Biochemist: What surface does this minibinder cover on its target, the DUF6879 domain-containing protein from Actinomadura sp. BRA 177?

Target sequence: MLCKNHFTMLHLDGFGAGSAWFGLIRAAVARGVAVRRARLVSEPVTDYIRFEHAVSGLHNVPAGEQIRWLSRRCASDLALPGNDFWVFDNRLVRFHHFSGDGQPLDDEFSEDPWVISLCLGAFEAVWSRAVDQAEFEPR

Starting binder, 66 residues: MSKSRFRIYRAKNGKVLLVKTDEDDNATLRLLDKDGDVIFESYLVDVSDDTVDKLVDTIIELYFKD

Computed backbone of the complex, before any changes:
């Protein structure tokens, strides 16, 4: 027996490795895994965020990723973890760490049920308010 | 030994966009400033030529008009 699995990602500041994980995402979608990404962005957005929005619409979403965007001003009342993260199968959190200049650093993994619950709750709160990729206009 | 294709786009403001595509349908987009320093680099896996062309157009619109 296998339950349907979910990969969820919350981007807080838009720093990231880009599409290095795209192959893993495609493989997961092919197995029936739901892959959801929520992007929390400060407006006005940078040119780099506008480019990433284009990548999401032209590449990631057609490959099966579900992507939603939320303006940070719409999240003032949410309690969010301090770092970007993925949650895999509701059992493993991978935090992404960045330097003050936005350079990717090491990742941090947690299987702690408390951390998982915190991250999933934060993700779902953002997701419920967020606007689908196709409807979001970066400003 | 895979065969790569390279394209170079040069802006009047000195920026340069390097585009590498290979036979495995992977692409690298590298944007350089006028001094040759990397502004950003994006690596795309399993990307169509049509998608790469649209992303190149987006980069040119965003970065080449200055």
């Amino acid at each position: 027996m296998l339950c349907k699995n979910h990969f969820t990602m919350l981007h807080l500041d838009g720093f990231g490795a880009g599409s290095a994980w795209f192959g893993l995402i495609r493989a997961a979608v092919a197995r029936g895994v739901a892959v959801r990404r929520a992007r929390l962005v400060s407006e006005p957005v940078t040119d780099y965020i506008r480019f990433e929005h284009a990548v999401s619409g032209l590449h990631n979403v057609p490959a099966g990723e579900q992507i939603r965007w939320l303006s940070r001003r719409c999240a003032s009342d949410l309690a969010l973890p301090g770092n970007d993260f993925w949650v895999f199968d509701n059992r493993l959190v991978r935090f992404h760490h960045f330097s003050g200049d936005g350079q990717p650093l090491d990742d941090e993994f947690s299987e702690d049920p408390w951390v998982i619950s915190l991250c999933l709750g934060a993700f779902e709160a953002v997701w419920s308010r967020a606007v689908d990729q196709a409807e979001f206009e970066p400003r | 030994m895979s065969k790569s294709r390279f394209r170079i786009y040069r802006a009047k403001n000195g920026k340069v966009l390097l585009v590498k595509t290979d036979e495995d349908d992977n692409a690298t987009l590298r944007l350089l400033d006028k001094d040759g320093d990397v502004i950003f680099e994006s690596y795309l896996v399993d990307v169509s030529d049509d998608t790469v062309d649209k992303l190149v157009d987006t980069i040119i619109e965003l970065y080449f008009k200055d």

Structural biologist: A mostly helical patch. The target presents aromatic and aliphatic side chains at F22, Y48, F51, A54, V55 and L58, along with H59 and the charged R26, D47 and R50. The binder meets it mainly with its fourth strand, its helix and the loop between them. All structures and effects on binding here are computed, not measured.

Biochemist: For the first trial, is binder D46→R a gain, a loss or neutral?

Structural biologist: A large predicted loss. D46, in that loop, forms a salt bridge with target R26 and touches F22. Arginine gives up both and brings its positive charge next to R26, so attraction probably becomes repulsion.

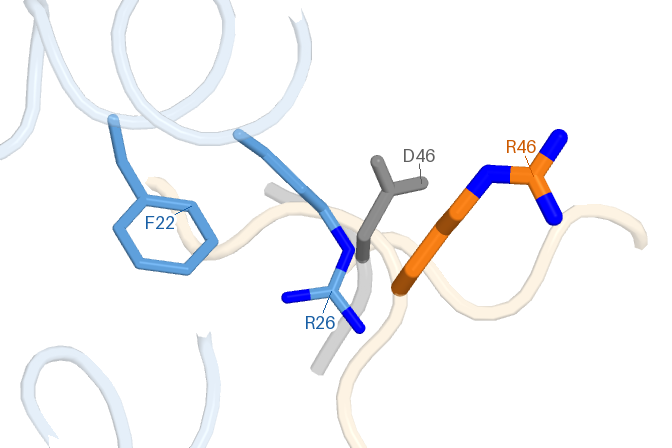
D46→R near target F22 and R26, with the old side chain gray, the new one orange and target residues blue. In every panel, a dashed line is a polar contact in that particular model; the text follows the consensus of the predictions, so the two can differ.

Biochemist: If we make F40→P, do we lose affinity?

Structural biologist: Yes, predicted affinity falls sharply. F40, on the fourth strand, rests against target Y48 and F51, whereas the variant cannot be placed reliably. Proline removes the aromatic ring and may also distort the strand.

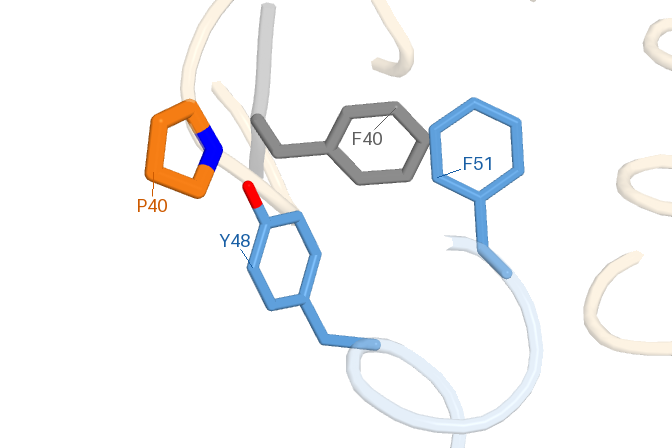
F40→P, overlaid on the earlier design's pose, with target Y48 and F51.

Biochemist: Does F40→M raise binding?

Structural biologist: It doesn't; predicted binding is far lower. Methionine still reaches target Y48 and F51, so lost partners don't explain it. A flat, rigid ring may fit those aromatics better than a flexible chain.

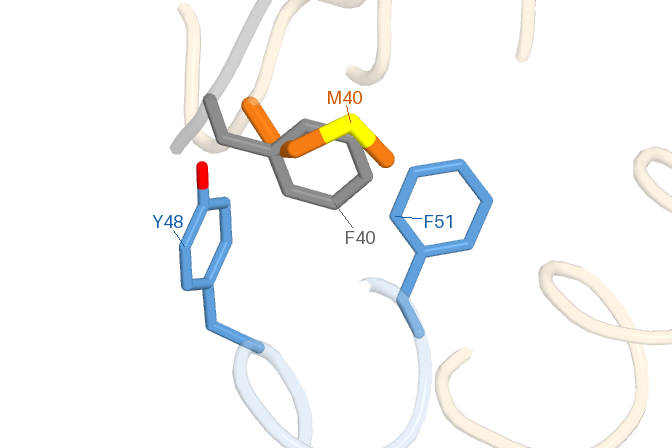
F40→M beside target Y48 and F51.

Biochemist: Explain what L44→T does to binding.

Structural biologist: It badly impairs modelled binding. L44, on the same strand, only grazes target S19, V55 and H59. Threonine sits more firmly against H59, but binder L29 loses target F51 and binder L55 loses target A54. The larger, nonpolar leucine may support the surrounding packing.

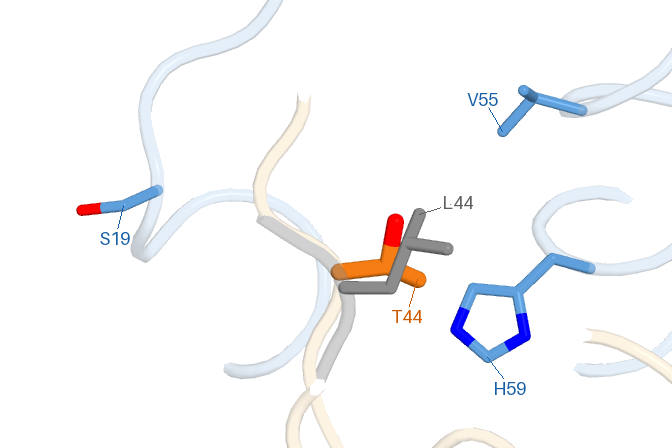
L44→T with target S19, V55 and H59.

Biochemist: Would I59→A/Y63→G/K65→L/D66→N beat the reference, our best design so far?

Structural biologist: Probably not; it is predicted to fall far short. In the binder's helix, alanine hardly reaches target F51, where I59 rested. Glycine loses Y63's contact with target D47 and its hydrogen bond to the Y48 backbone. Positions 65 and 66 make no lasting contact either way. Binder F64 moves onto D47 and F51 while S42 leaves F51. I suspect the shrunken helix side chains, though no change is isolated.

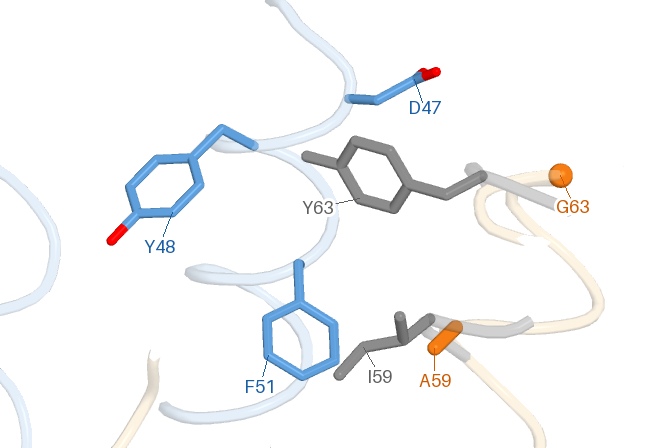
Y63→G and I59→A with target D47, Y48 and F51.

Biochemist: How would you label L29→E/Y43→L/V45→I/L62→N?

Structural biologist: A heavy predicted loss, with no trustworthy placement. In the reference, binder L29 on the third strand touches target F51, and L62 in the helix lies against D47, R50 and F51. Binder Y43 and V45 make backbone hydrogen bonds to target S19 and H59, respectively. Polar replacements around F51 could be costly, but the changes can't be separated.

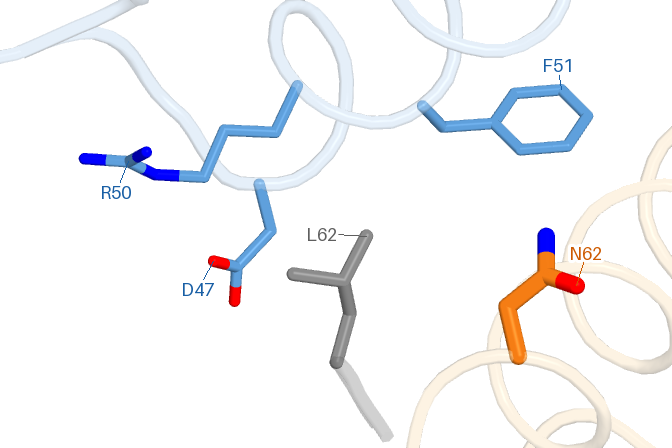
L62→N, overlaid on the earlier design's pose, with target D47, R50 and F51.

Biochemist: Do we lose affinity with L29→P/F40→V/L44→I/Y63→F?

Structural biologist: Yes, a great deal in the prediction, and the binding geometry becomes uncertain. The set puts proline in a strand, removes the ring facing target Y48 and F51, and deletes Y63's hydroxyl, its likely link to the Y48 backbone. Any of these could contribute.

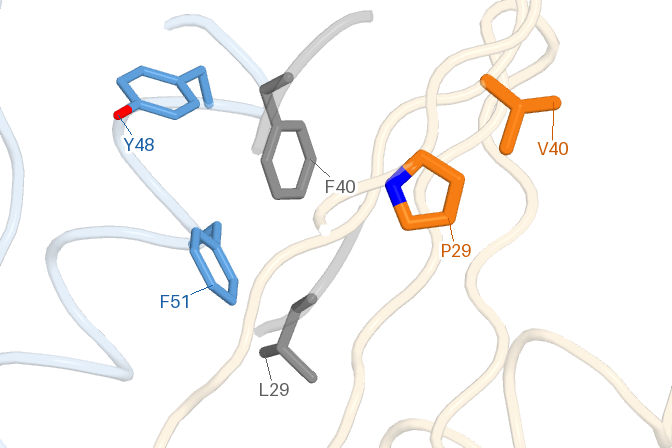
F40→V and L29→P, overlaid on the earlier design's pose, with target Y48 and F51.

Biochemist: Say whether L18→E raises binding.

Structural biologist: It does, plainly, in the prediction, and this variant becomes the reference. Position 18, on the binder's second strand, has no persistent target contact as leucine or glutamate. The contacts don't explain the gain.

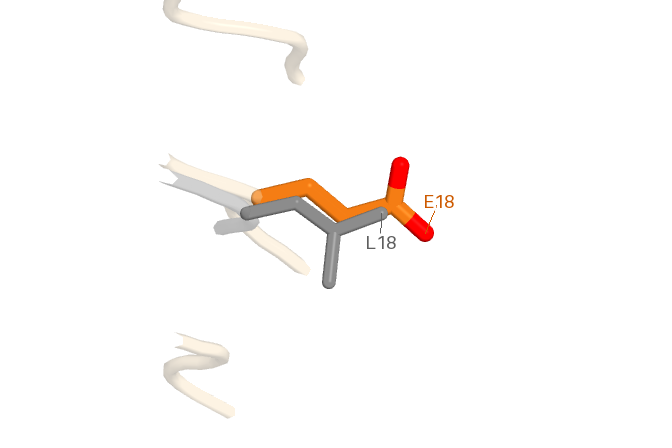
L18→E, with no target residue near enough to draw.

Biochemist: With E18 carried forward, what does S42→V do?

Structural biologist: It leaves predicted binding about unchanged, so the reference stays. Serine and valine both touch target F51 from the fourth strand. Valine should suit that ring, but binder L29 loses its own F51 contact, perhaps offsetting any benefit.

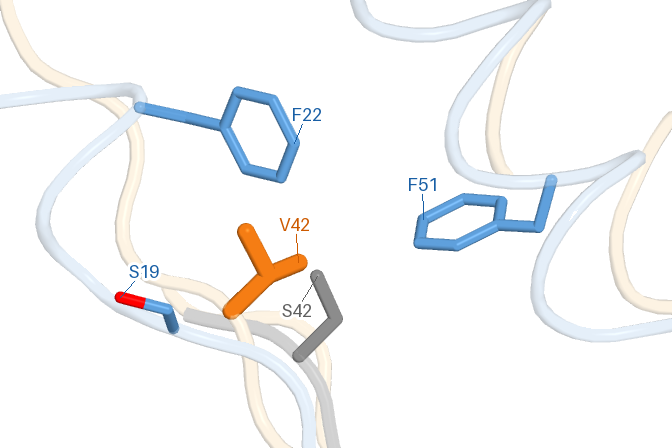
S42→V with target S19, F22 and F51.

Biochemist: Assuming Y43→L were built, would it beat the reference?

Structural biologist: Probably not; they are predicted to be even. In this reference Y43 only brushes target S19, and leucine does the same. The ring seems dispensable at this strand position.

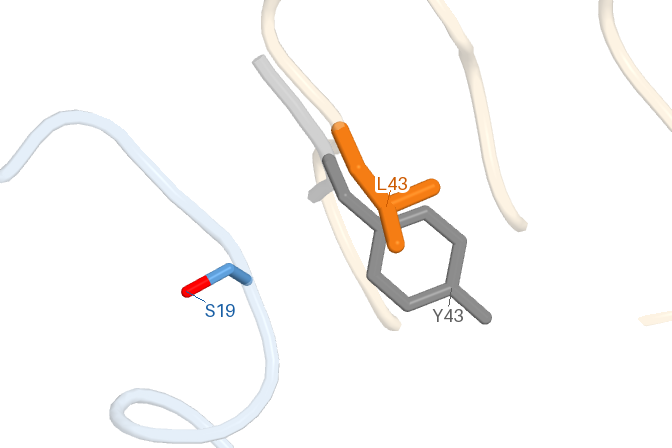
Y43→L beside target S19.

Biochemist: Gain, loss or neutral for F40→P/V45→I/K54→G/I59→L?

Structural biologist: A large predicted loss, without a dependable bound arrangement. The original residues touch target Y48 and F51 through F40, F22 through V45, L58 through K54, and F51 through I59. F40→P was very damaging alone and may suffice here, so we learn little about the others.

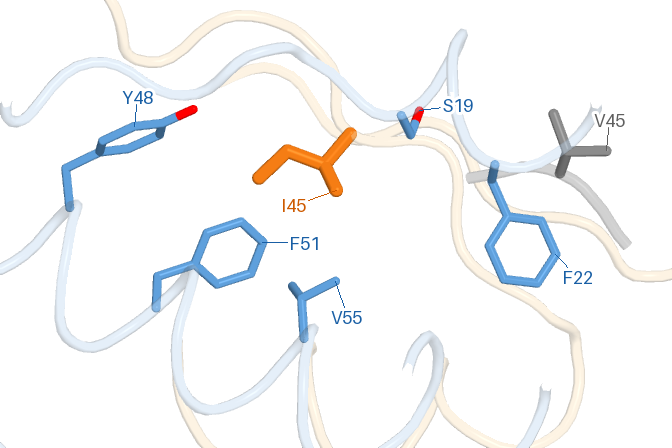
V45→I, overlaid on the earlier design's pose, with target S19, F22, Y48, F51 and V55.

Biochemist: If we make L44→D, does affinity drop?

Structural biologist: Yes, steeply in the model, which no longer settles on a placement. Leucine lightly touches target V55 and H59, and aspartate would put a charge by that partly nonpolar surface. Together with threonine, this suggests position 44 needs hydrophobic bulk.

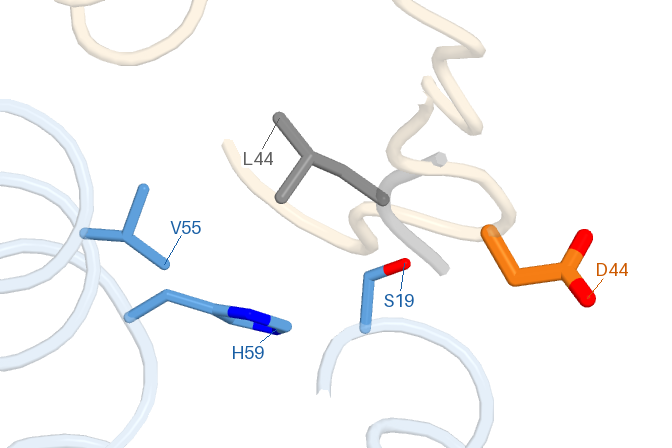
L44→D with target S19, V55 and H59.

Biochemist: Does Y43→F/L44→I/L62→K/Y63→R raise binding?

Structural biologist: It doesn't; computed binding drops greatly, and the binder repositions. F43 gains a backbone hydrogen bond to target S19, and I44 meets H59. R63 forms a salt bridge with target D47, but lies near the positive R50 and lacks the bond to Y48. K62 loses leucine's contacts, binder V45 leaves F22, and binder L55 leaves F51. The new polar links apparently can't replace that packing.

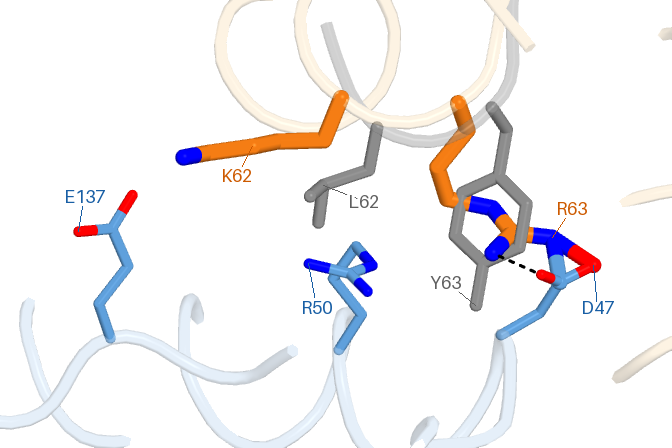
Y63→R and L62→K, with the old binder overlaid on the new pose, near target D47, R50 and E137.

Biochemist: Explain the effect of K54→M.

Structural biologist: It impairs predicted binding, plainly though not drastically. Both side chains reach from the binder's helix to target L58, so the contacts offer no explanation. Lysine may be useful because it supplies a nonpolar stem while keeping a charged tip in water.

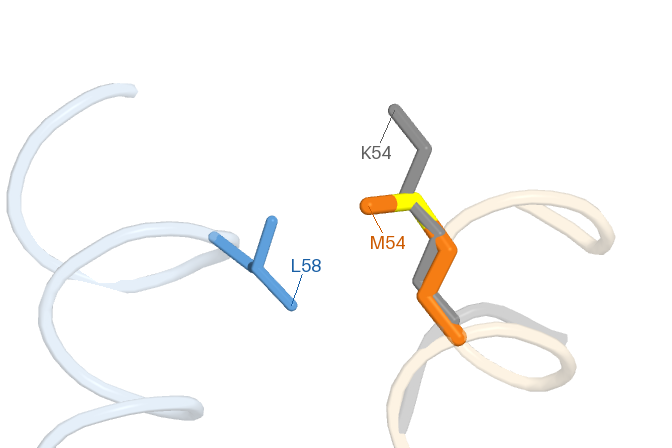
K54→M beside target L58.

Biochemist: Would Y43→Q outdo the reference?

Structural biologist: Probably not; the prediction has them level. The faint contact with target S19 becomes a backbone hydrogen bond, with no evident benefit. Position 43 seems to tolerate quite different side chains.

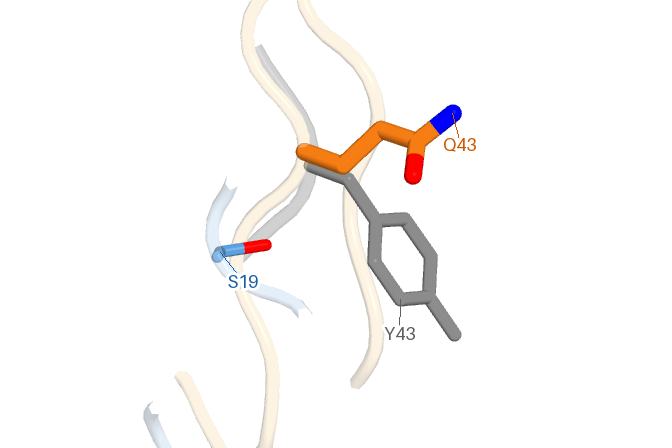
Y43→Q beside target S19.

Biochemist: Label Y43→F/L44→I/D46→K/L55→I for me.

Structural biologist: A large predicted loss. K46 trades the salt bridge with target R26 for a backbone hydrogen bond. In the helix, binder L55 spans target F51, A54, V55 and L58, while isoleucine keeps only V55. Binder L29 also loses F51. F43 skims target S19 and G23, and I44 meets H59. The charge reversal and reduced helix packing are plausible causes, neither isolated here.

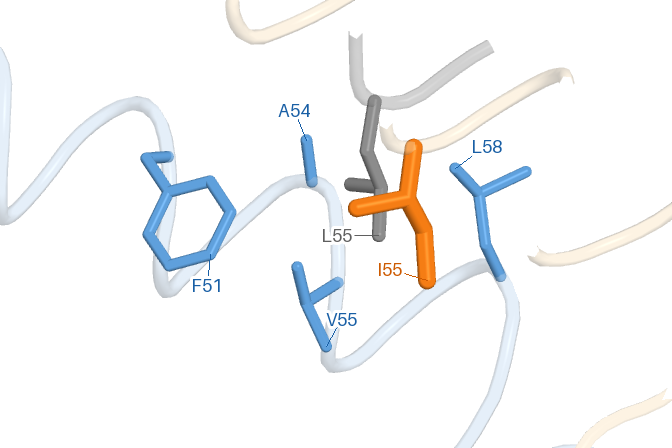
L55→I with target F51, A54, V55 and L58.

Biochemist: Do we lose affinity with L29→F/S42→V/V45→P/T58→V?

Structural biologist: No, we plainly gain predicted affinity, and this becomes the reference. Binder V58, in the helix, settles against target A54, which threonine hardly reached. V42 adds target A17 to its F51 contact, and binder L44 closes on V55 and H59. P45 keeps the F22 contact and the backbone hydrogen bond to H59, presumably through its carbonyl. F29 gives up leucine's contact with F51. Tighter nonpolar packing may explain the gain, but S42→V alone was neutral, and no single change can take the credit.

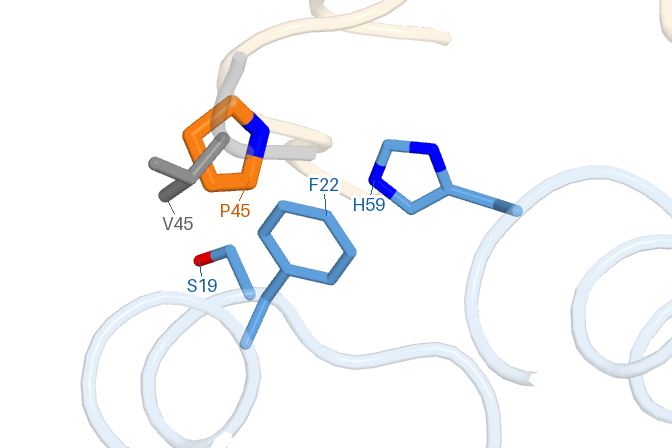
V45→P with target S19, F22 and H59.

Biochemist: On that reference, does D46→E/K54→L/I59→L/L62→F raise binding?

Structural biologist: It doesn't; predicted binding is much weaker, with no convincing placement. The changes disturb the partners of target R26 and L58, and the helix residues against F51. Although glutamate keeps the charge and the rest are hydrophobic, length and shape may matter. Which change hurts is unresolved.

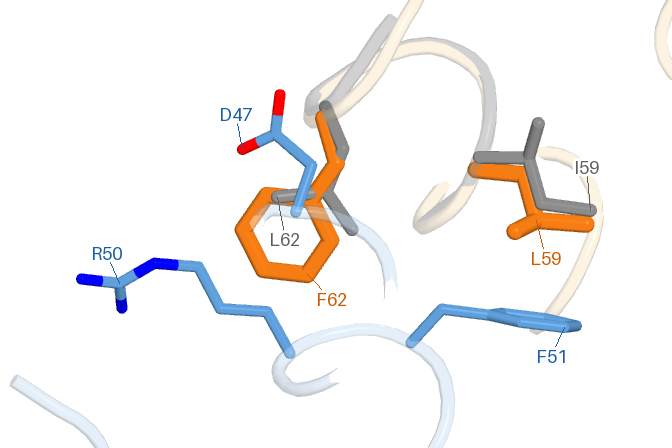
L62→F and I59→L, overlaid on the earlier design's pose, with target D47, R50 and F51.

Biochemist: Which design comes out best overall?

Structural biologist: The one carrying L18→E/L29→F/S42→V/V45→P/T58→V. It is predicted to bind far better than the start, with a confidently modelled interface.

Final binder: MSKSRFRIYRAKNGKVLEVKTDEDDNATFRLLDKDGDVIFEVYLPDVSDDTVDKLVDVIIELYFKD

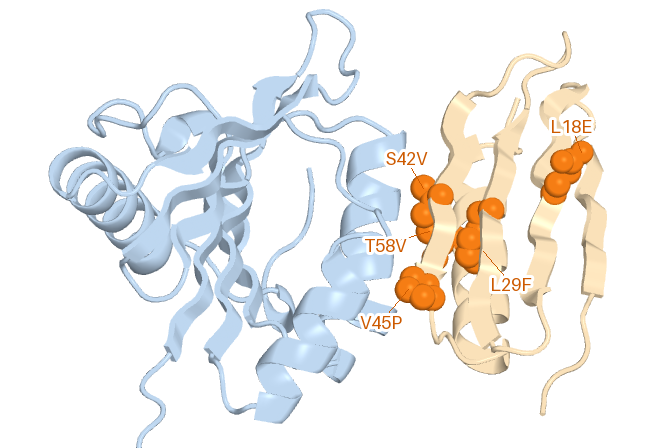
The final complex, with the target pale blue, the binder pale orange and side chains that differ from the start as orange spheres.

Biochemist: So what does this target want from a binder?

Structural biologist: The predictions favor nonpolar cover around target F51, supplied by binder F40, V42, L55, I59 and L62, with an aromatic ring at 40 that also meets Y48. Binder L44 and V58 extend that cover over target V55 and A54, while P45 meets F22 and bonds through its backbone to H59.

Around it, they favor aspartate at binder 46 opposite target R26, lysine at 54 against L58, and tyrosine at 63 by D47 and the Y48 backbone, though 63 was never changed alone. Position 43 is permissive, and glutamate at 18 helps for reasons the contacts don't reveal.

They argue against positive charge facing R26, proline or methionine at binder 40, small polar or charged residues at 44, and methionine at 54. Less directly, they discourage shrinking or charging the helix residues that face F51, even in exchange for a new salt bridge.